The target is a TIGR01741 family protein from Bacillales, possibly a single domain of it. The site is an acidic surface where helices lie beside a strand and its adjoining loop.

Target sequence: METQKMGELYQKIAEHLNEVIPSQWEKIVLYAEILDDSADIYFYFTTPNNSDYLFSHYIPEHFDVSEEIYDQLLIELQELFEELKEEFKLGNQDIWTNLTLKLENTGKFSIDYNYDDVLSSELDDLQRRDVWKYQNLGILPKDEDDKEFVINYFGL

Starting minibinder, 85 residues: MKTIEELAEEVAKKKNGIIERRAKDIVVFIIKRSKNKATIYTISLDEGKGPYLAEIIRNNGKIIRRQDRDGEEKVREVLEKLLKQ

Predicted starting complex, target first:
Amino acid sequence: METQKMGELYQKIAEHLNEVIPSQWEKIVLYAEILDDSADIYFYFTTPNNSDYLFSHYIPEHFDVSEEIYDQLLIELQELFEELKEEFKLGNQDIWTNLTLKLENTGKFSIDYNYDDVLSSELDDLQRRDVWKYQNLGILPKDEDDKEFVINYFGL
Amino acid sequence: MKTIEELAEEVAKKKNGIIERRAKDIVVFIIKRSKNKATIYTISLDEGKGPYLAEIIRNNGKIIRRQDRDGEEKVREVLEKLLKQ
Repeated sequence: METQKMGELYQKIAEHLNEVIPSQWEKIVLYAEILDDSADIYFYFTTPNNSDYLFSHYIPEHFDVSEEIYDQLLIELQELFEELKEEFKLGNQDIWTNLTLKLENTGKFSIDYNYDDVLSSELDDLQRRDVWKYQNLGILPKDEDDKEFVINYFGL
Repeated sequence: MKTIEELAEEVAKKKNGIIERRAKDIVVFIIKRSKNKATIYTISLDEGKGPYLAEIIRNNGKIIRRQDRDGEEKVREVLEKLLKQ
């Protein structure tokens, strides 16, 4: 169930993502994982000049942006997703552990919640990221062993 | 040319980091960035795949960012940049 507060949070997240990316962008695909003692938030985006997805944590070195500034923006983004998770708790809804958010420069927006217990996953963190990247971006790992794992995972 | 292990030890010494080895092929060091922020570097020296570096940034006890580098050239680049700071 979407509340008015959730809609306000989606708008704030979109506005914040526009601030984090120091260039024009066309597509954003974001992963957010919020656990009791950790957060893992990253995204991939495309620009008008490059249809290949760029990893968000390369923004400091790619655009010559301070790591300190980038990390502060990540903390603020984490706080927005923590507020979103609190809204689910207040609504007595099942509590998601992670989500995928997609945003296009046209204003097209979607968010897909996942409720799996991340800590009990048979996949390690890197395998989960590789699976997520293929599922959401169509990108296979460059390492041959990692690539084979993902191929086998999806029955390709 | 210095090995990745030698570079990692040099970085840890220069930054007053704590070096901890978990196994023969793993070097861990921690750089305290501020009162509330620290960066943890885990370097794997796997003979078959070459070196791998995980950079984990914590703020107020929570992990906020993880960034990985795969291969000697990328790992060396990170370590050398740290020595220049």

All structures and outcomes here are computed, and none has been confirmed by experiment. Each mutant is built on the incumbent, the best design so far, and compared with it.

## Mutant 1: p.Arg65Asn

Binder Arg65, in the fifth strand, has no assignable contacts because the starting design cannot be placed reliably on the target. The change is computed to be unfavorable and is dropped. Placement remains uncertain, so contacts offer no explanation.

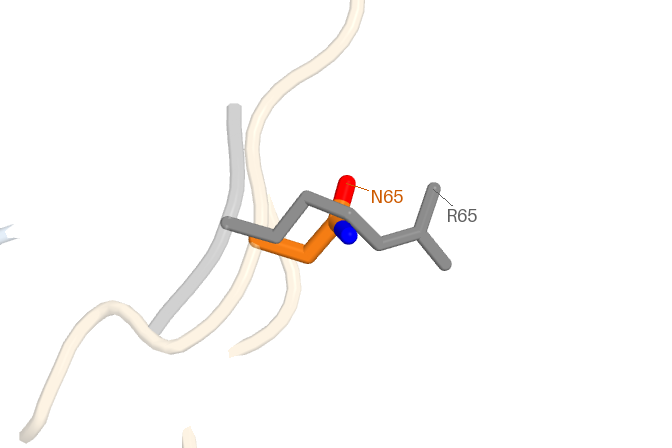
The p.Arg65Asn site with the old binder laid onto the new pose, old side chain gray and new orange; target residues, blue in close-ups, are too distant to appear. Here and below, any dashes link polar atoms that lie close in one sampled model; the text counts only contacts that most of the models share.

## Mutant 2: p.Ile56Arg

Binder Ile56 lies in the fourth strand of the same uncertainly placed design. Arginine here is expected to enhance affinity greatly, and this mutant becomes the incumbent. The binder now has a defined position, yet Arg56 makes no consistent target contact. The benefit may be indirect, through the fold or added positive charge.

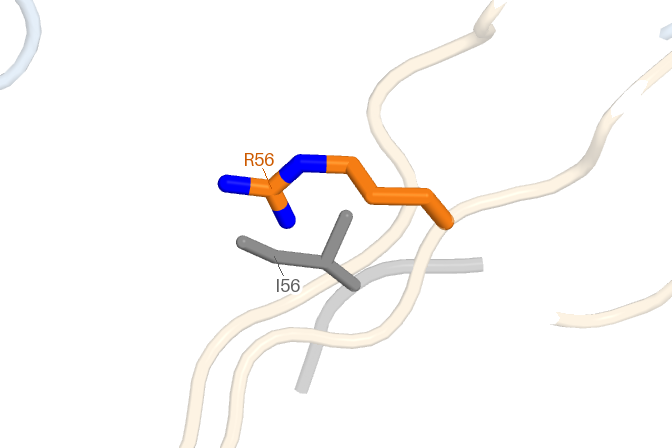
The p.Ile56Arg site, with no target residue near enough to draw.

## Mutant 3: p.Lys62Asn + p.Ile63Pro + p.Arg65Gln

In the binder's fifth strand, Lys62 hydrogen-bonds to the backbone of target Leu35 and Asp36 and forms a salt bridge with Glu82. Binder Ile63 pairs backbones with target Asp37 and Ala39. Binder Arg65 also pairs with Ala39 and bridges to target Asp125.

The calculation strongly disfavors the set, and no reliable binding mode survives. Proline lacks the amide hydrogen used in strand pairing, a plausible cause, but the changes cannot be separated.

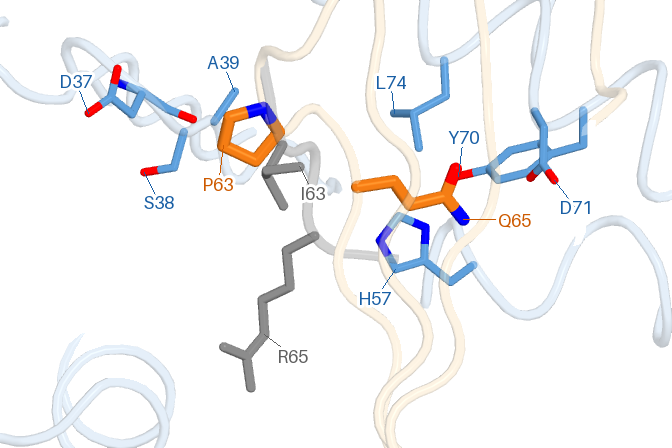
Changes p.Arg65Gln and p.Ile63Pro laid onto the earlier pose, near target Asp37, Ser38 and Ala39.

## Mutant 4: p.Lys37Val

Binder Lys37, in the third strand, rests against target Ile75. Valine is favored by the calculation and is carried forward. It keeps that contact, and a nonpolar, strand-forming residue probably suits the isoleucine better than a flexible, charged one.

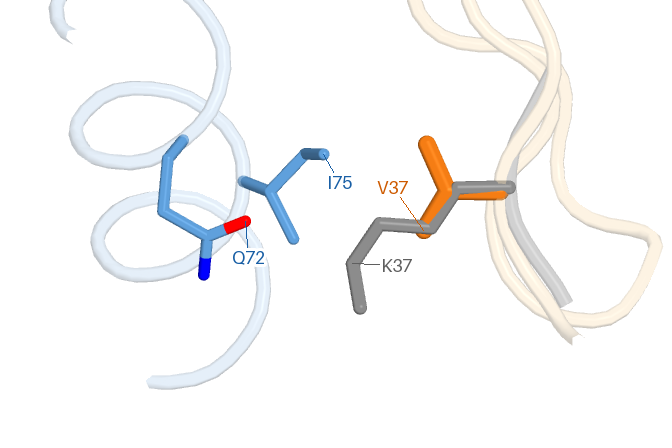
Change p.Lys37Val beside target Gln72 and Ile75.

## Mutant 5: p.Arg69His

Binder Arg69, in the fifth strand, has no persistent partner on the target. Histidine is expected to reduce affinity sharply, and the incumbent stays. The mutant cannot be docked with confidence. No lost contact explains this, though positive charge near the acidic surface may matter.

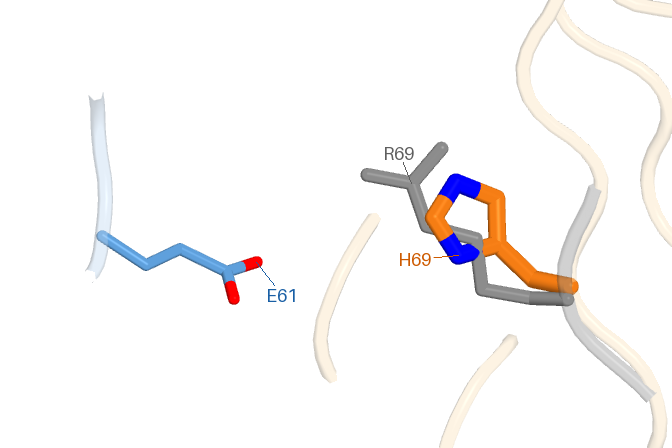
Change p.Arg69His laid onto the earlier pose, near target Glu61.

## Mutant 6: p.Arg66Gln

From the fifth strand, binder Arg66 forms salt bridges with target Glu67 and Asp71, leans on Tyr70 and hydrogen-bonds through its backbone to His57. The change is computed to be highly unfavorable. Gln66 holds no steady contact, while binder Arg65 abandons target Ala39 and Asp125 for His57 and Glu67. That rearrangement suggests the acidic patch calls for a cation.

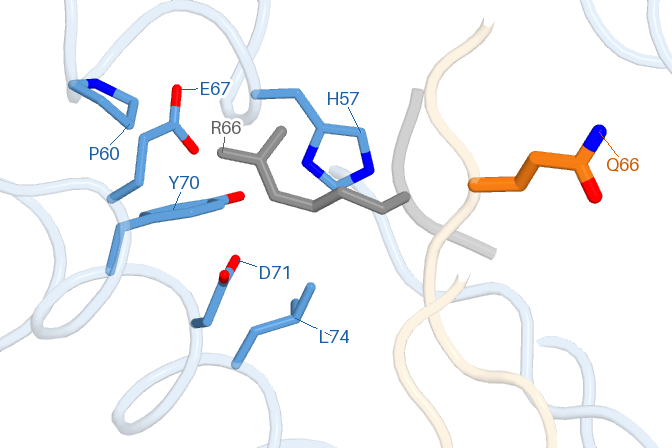
Change p.Arg66Gln among target His57, Glu67, Tyr70 and Asp71.

## Mutant 7: p.Glu55Gln

Binder Glu55, in the fourth strand, sits close to the like charges of target Glu67 and Asp71. Neutralizing it is strongly disfavored by the calculation. Gln55 hydrogen-bonds to target Glu67, but the binder shifts, losing its hold on target Ile75 and Glu79 and its backbone pairing with Asp37. Glu55 may help position nearby binder arginines, although the contacts do not establish this.

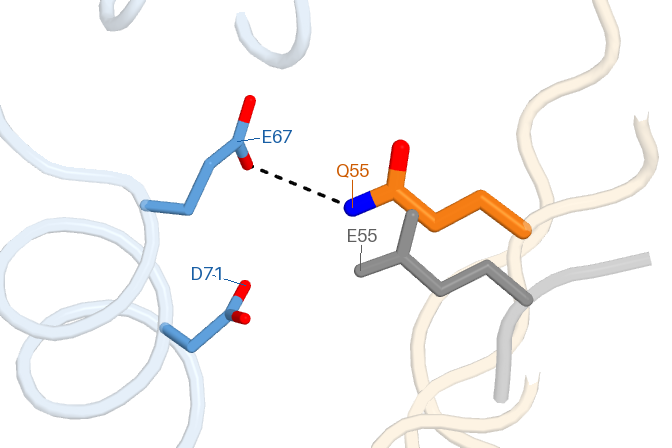
Change p.Glu55Gln near target Glu67 and Asp71.

## Mutant 8: p.Ile63Val

Binder Ile63 pairs its backbone with target Asp37 and Ala39. Predicted affinity is essentially unchanged, so isoleucine stays. Valine preserves the pairing, which probably needs only a strand-compatible residue.

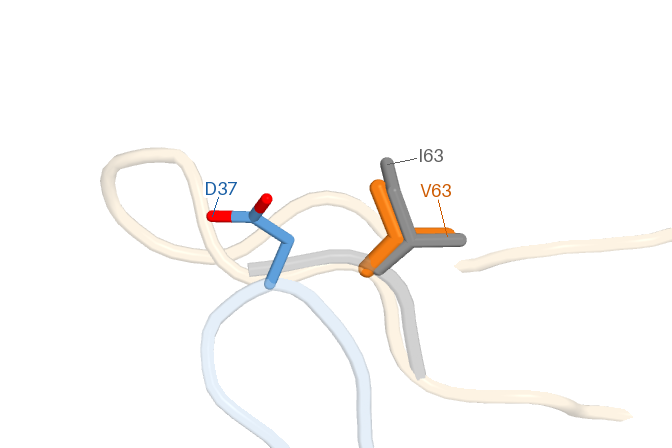
Change p.Ile63Val beside target Asp37.

## Mutant 9: p.Lys62Asp

Binder Lys62 lies along target Asp37 to Ala39, bonding to the preceding loop's backbone and to Glu82. Aspartate is expected to reduce affinity severely, and the binder loses its defined placement. A short acid would likely be repelled by the carbonyls and carboxylate that lysine satisfies.

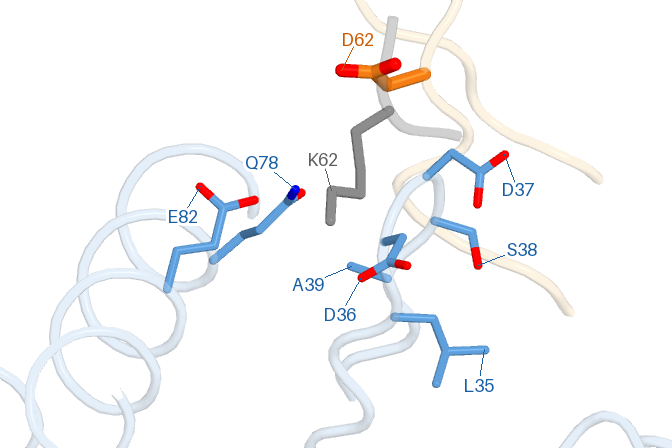
Change p.Lys62Asp near target Leu35 to Ala39 and Glu82.

## Mutant 10: p.Arg65His

Binder Arg65 pairs with target Ala39, touches Asp40 and bridges to Asp125, close to the like-charged Arg129. The calculation finds little difference, and the change is not kept. His65 retains the Ala39 and Asp40 contacts. The lost salt bridge may be dispensable, or offset by relief from repulsion.

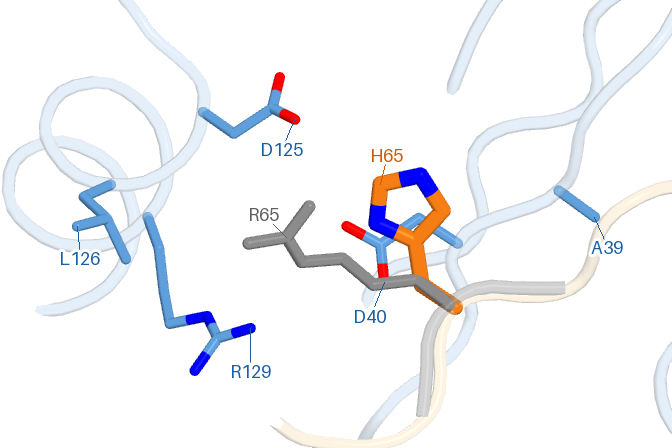
Change p.Arg65His near target Ala39, Asp40, Asp125 and Arg129.

## Mutant 11: p.Arg66Met

Binder Arg66 engages target His57, Tyr70, Glu67 and Asp71. The calculation rates methionine as very unfavorable. It nestles against target His57, Tyr70 and Leu74, but nonpolar contact apparently cannot replace the salt bridges.

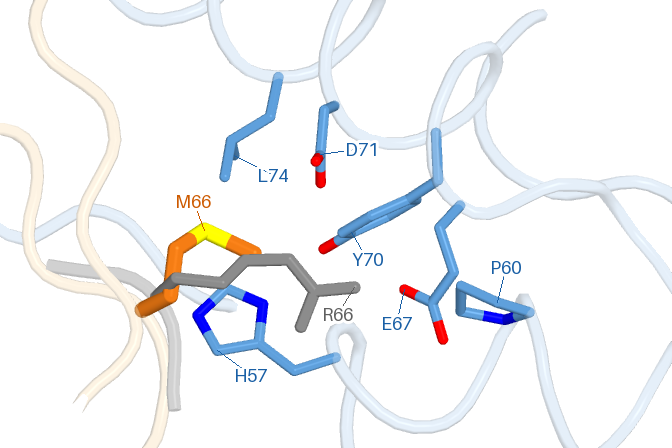
Change p.Arg66Met among target His57, Glu67, Tyr70, Asp71 and Leu74.

## Mutant 12: p.Val37Trp + p.Arg65Gln + p.Lys81Arg

Binder Val37 touches target Ile75, and binder Arg65 meets target Ala39, Asp40 and Asp125. Binder Lys81, in the second helix, has no lasting contact. The combination is expected to enhance affinity and becomes the incumbent.

Trp37 spreads across target Glu68, Asp71, Gln72 and Ile75, hydrogen-bonding to Gln72. Gln65 keeps the Ala39 and Asp40 contacts, and Arg81 reaches target Glu61 and bridges to Glu67. Binder Arg33 also gains a salt bridge to target Glu68. Broader coverage of the helical surface probably helps, but no single change can be credited.

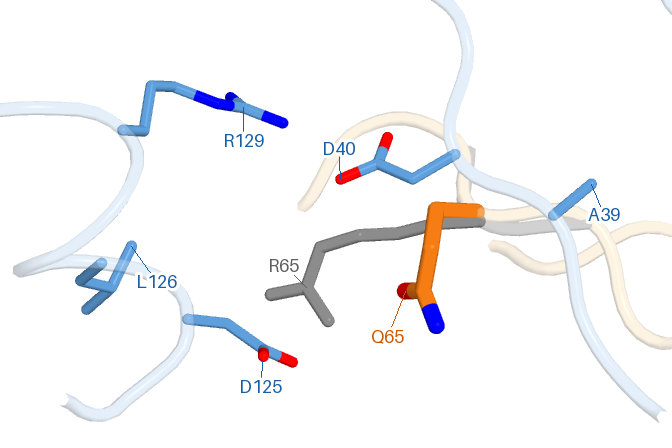
Change p.Arg65Gln near target Ala39, Asp40, Asp125 and Arg129.

## Mutant 13: p.Gln67Arg

Binder Gln67, in the fifth strand, lies against target Phe55 and Tyr58. The change is computed to be about neutral, so glutamine remains. Arg67 keeps target Tyr58, trades Phe55 for His57 and bridges to Glu61. Gains and losses may cancel.

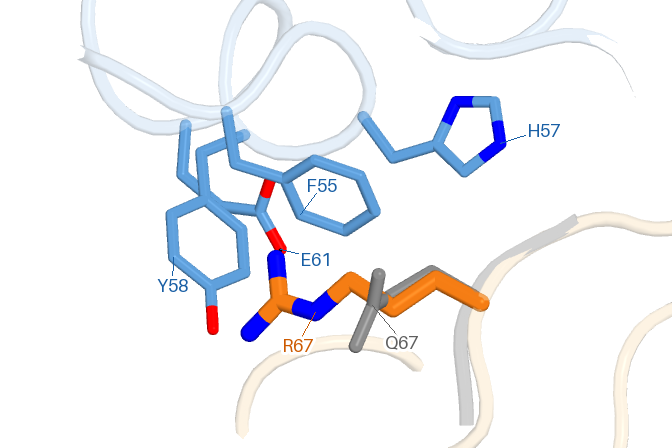
Change p.Gln67Arg near target Phe55, His57, Tyr58 and Glu61.

## Mutant 14: p.Trp37Lys + p.Ile57Val + p.Ile64Ser

Binder Trp37 covers the target helix from Glu68 to Ile75. Binder Ile57, in the fourth strand, touches target Asp71 and Ile75, and binder Ile64, in the fifth, touches target Gln78. Together the changes are heavily disfavored by the calculation, leaving no dependable docking position. All remove nonpolar surface facing this helix, a likely cause, though their shares are unknown.

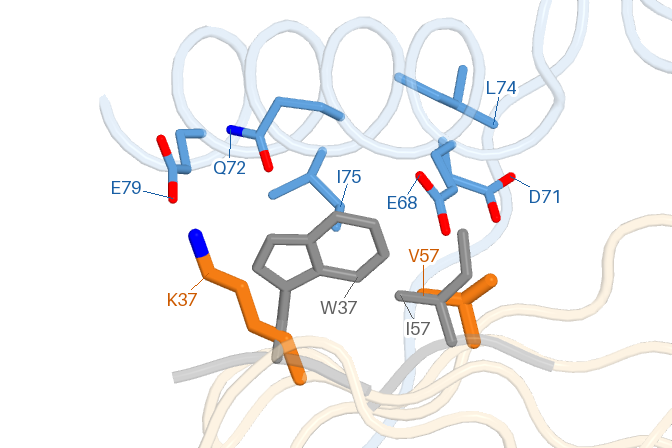
Changes p.Trp37Lys and p.Ile57Val facing target Glu68, Asp71, Gln72 and Ile75.

## Mutant 15: p.Arg33Lys + p.Asn59Tyr + p.Ile63Leu

Binder Arg33, in the second strand, bridges to target Glu68. Binder Asn59, in the fourth, touches target Ile75 and hydrogen-bonds to Gln78 and Glu79, while binder Ile63 pairs with the target strand. Expected affinity hardly moves, and the incumbent stands. Lys33 and Leu63 keep their predecessors' contacts, and Tyr59 holds Ile75 and Glu79 but loses Gln78. Largely conserved interactions probably explain the tie.

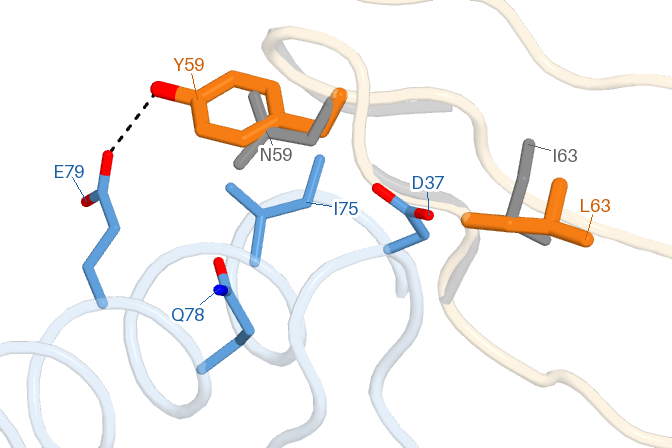
Changes p.Asn59Tyr and p.Ile63Leu near target Asp37, Ile75, Gln78 and Glu79.

## Mutant 16: p.Ile57Val

Binder Ile57 sits against target Asp71 and Ile75. The calculation has no clear preference, and isoleucine is retained. Valine keeps those contacts, and binder Ile64 now reaches target Leu74. The loss in mutant 14 therefore more likely involves binder position 37, position 64 or the combination.

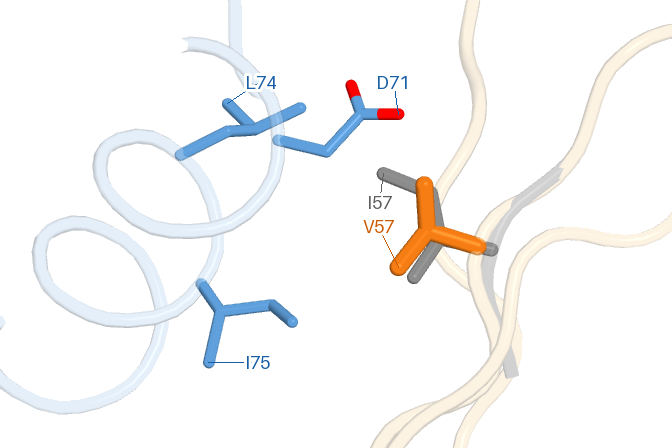
Change p.Ile57Val beside target Asp71, Leu74 and Ile75.

## Mutant 17: p.Arg66Tyr

Binder Arg66 lies against target His57 and Tyr70 while bridging to Glu67 and Asp71. A large reduction in affinity is expected with tyrosine. Like methionine, it contacts target His57, Tyr70 and Leu74 without pairing with the acids. Every uncharged replacement fares badly, pointing to charge as the key property.

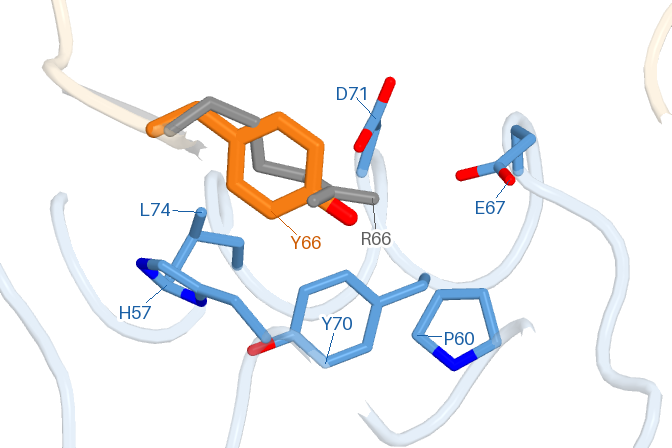
Change p.Arg66Tyr among target His57, Glu67, Tyr70, Asp71 and Leu74.

## Mutant 18: p.Arg81Gly

Binder Arg81 touches target Glu61 and forms a salt bridge with Glu67. Glycine is computed to be unfavorable and is not adopted. Those contacts vanish, and binder Leu82 and Gln85 let go of target Ser66 and Glu67. Arginine seems to tether the helix end, and glycine may also loosen the helix itself.

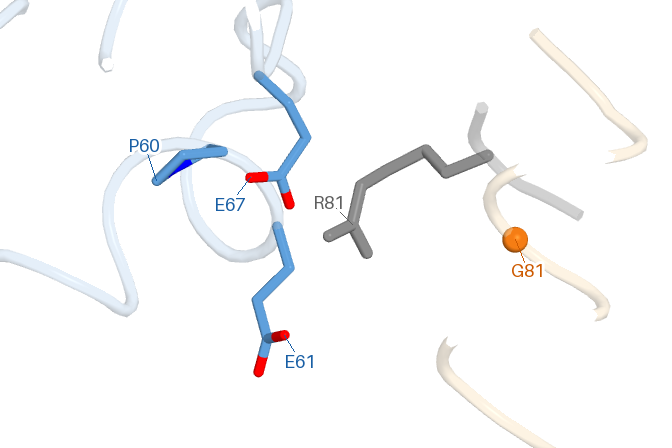
Change p.Arg81Gly near target Pro60, Glu61 and Glu67.

## The resulting design

The best design is mutant 12, which differs from the start by p.Lys37Trp + p.Ile56Arg + p.Arg65Gln + p.Lys81Arg. Its interface is confidently modelled, and its predicted affinity is far higher.

Final sequence: MKTIEELAEEVAKKKNGIIERRAKDIVVFIIKRSKNWATIYTISLDEGKGPYLAERIRNNGKIIQRQDRDGEEKVREVLERLLKQ

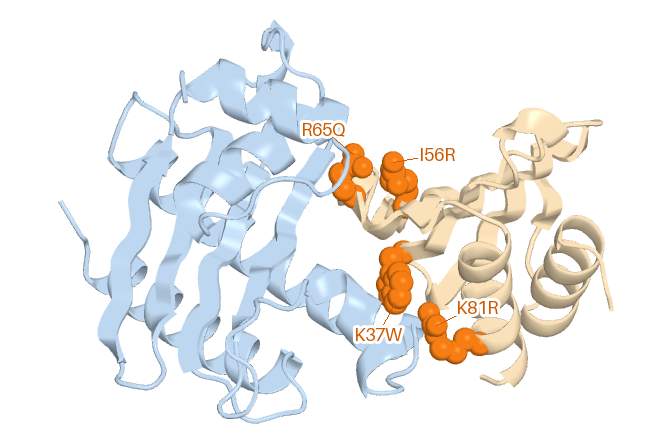
The whole final complex, target pale blue and binder pale orange, with side chains that differ from the start as orange spheres.

The predictions favor a binder strand that pairs with target Asp37 and Ala39 through positions 63 and 65. Side chains there have some latitude: isoleucine or valine at 63, and arginine, histidine or glutamine at 65. Proline at 63 is best avoided, though it appears only in combination.

They also favor well-placed cations: binder Lys62 by the target loop and Glu82, Arg66 at target Glu67 and Asp71, and Arg81 at target Glu67. Binder Arg56 and Arg69 matter without an obvious contact explanation, although Arg69 bridges to target Glu61 in the final model. Around target Ile75, the preference is for nonpolar cover, with valine or tryptophan at binder position 37 and isoleucine or valine at 57.

The changes to avoid are an acid at binder position 62, an uncharged residue at 66, histidine at 69 and glycine at 81. Charge matching alone is an incomplete guide, since an extra salt bridge from binder position 67 brings no computed gain, and binder Glu55 is favored over glutamine despite its acidic neighbors.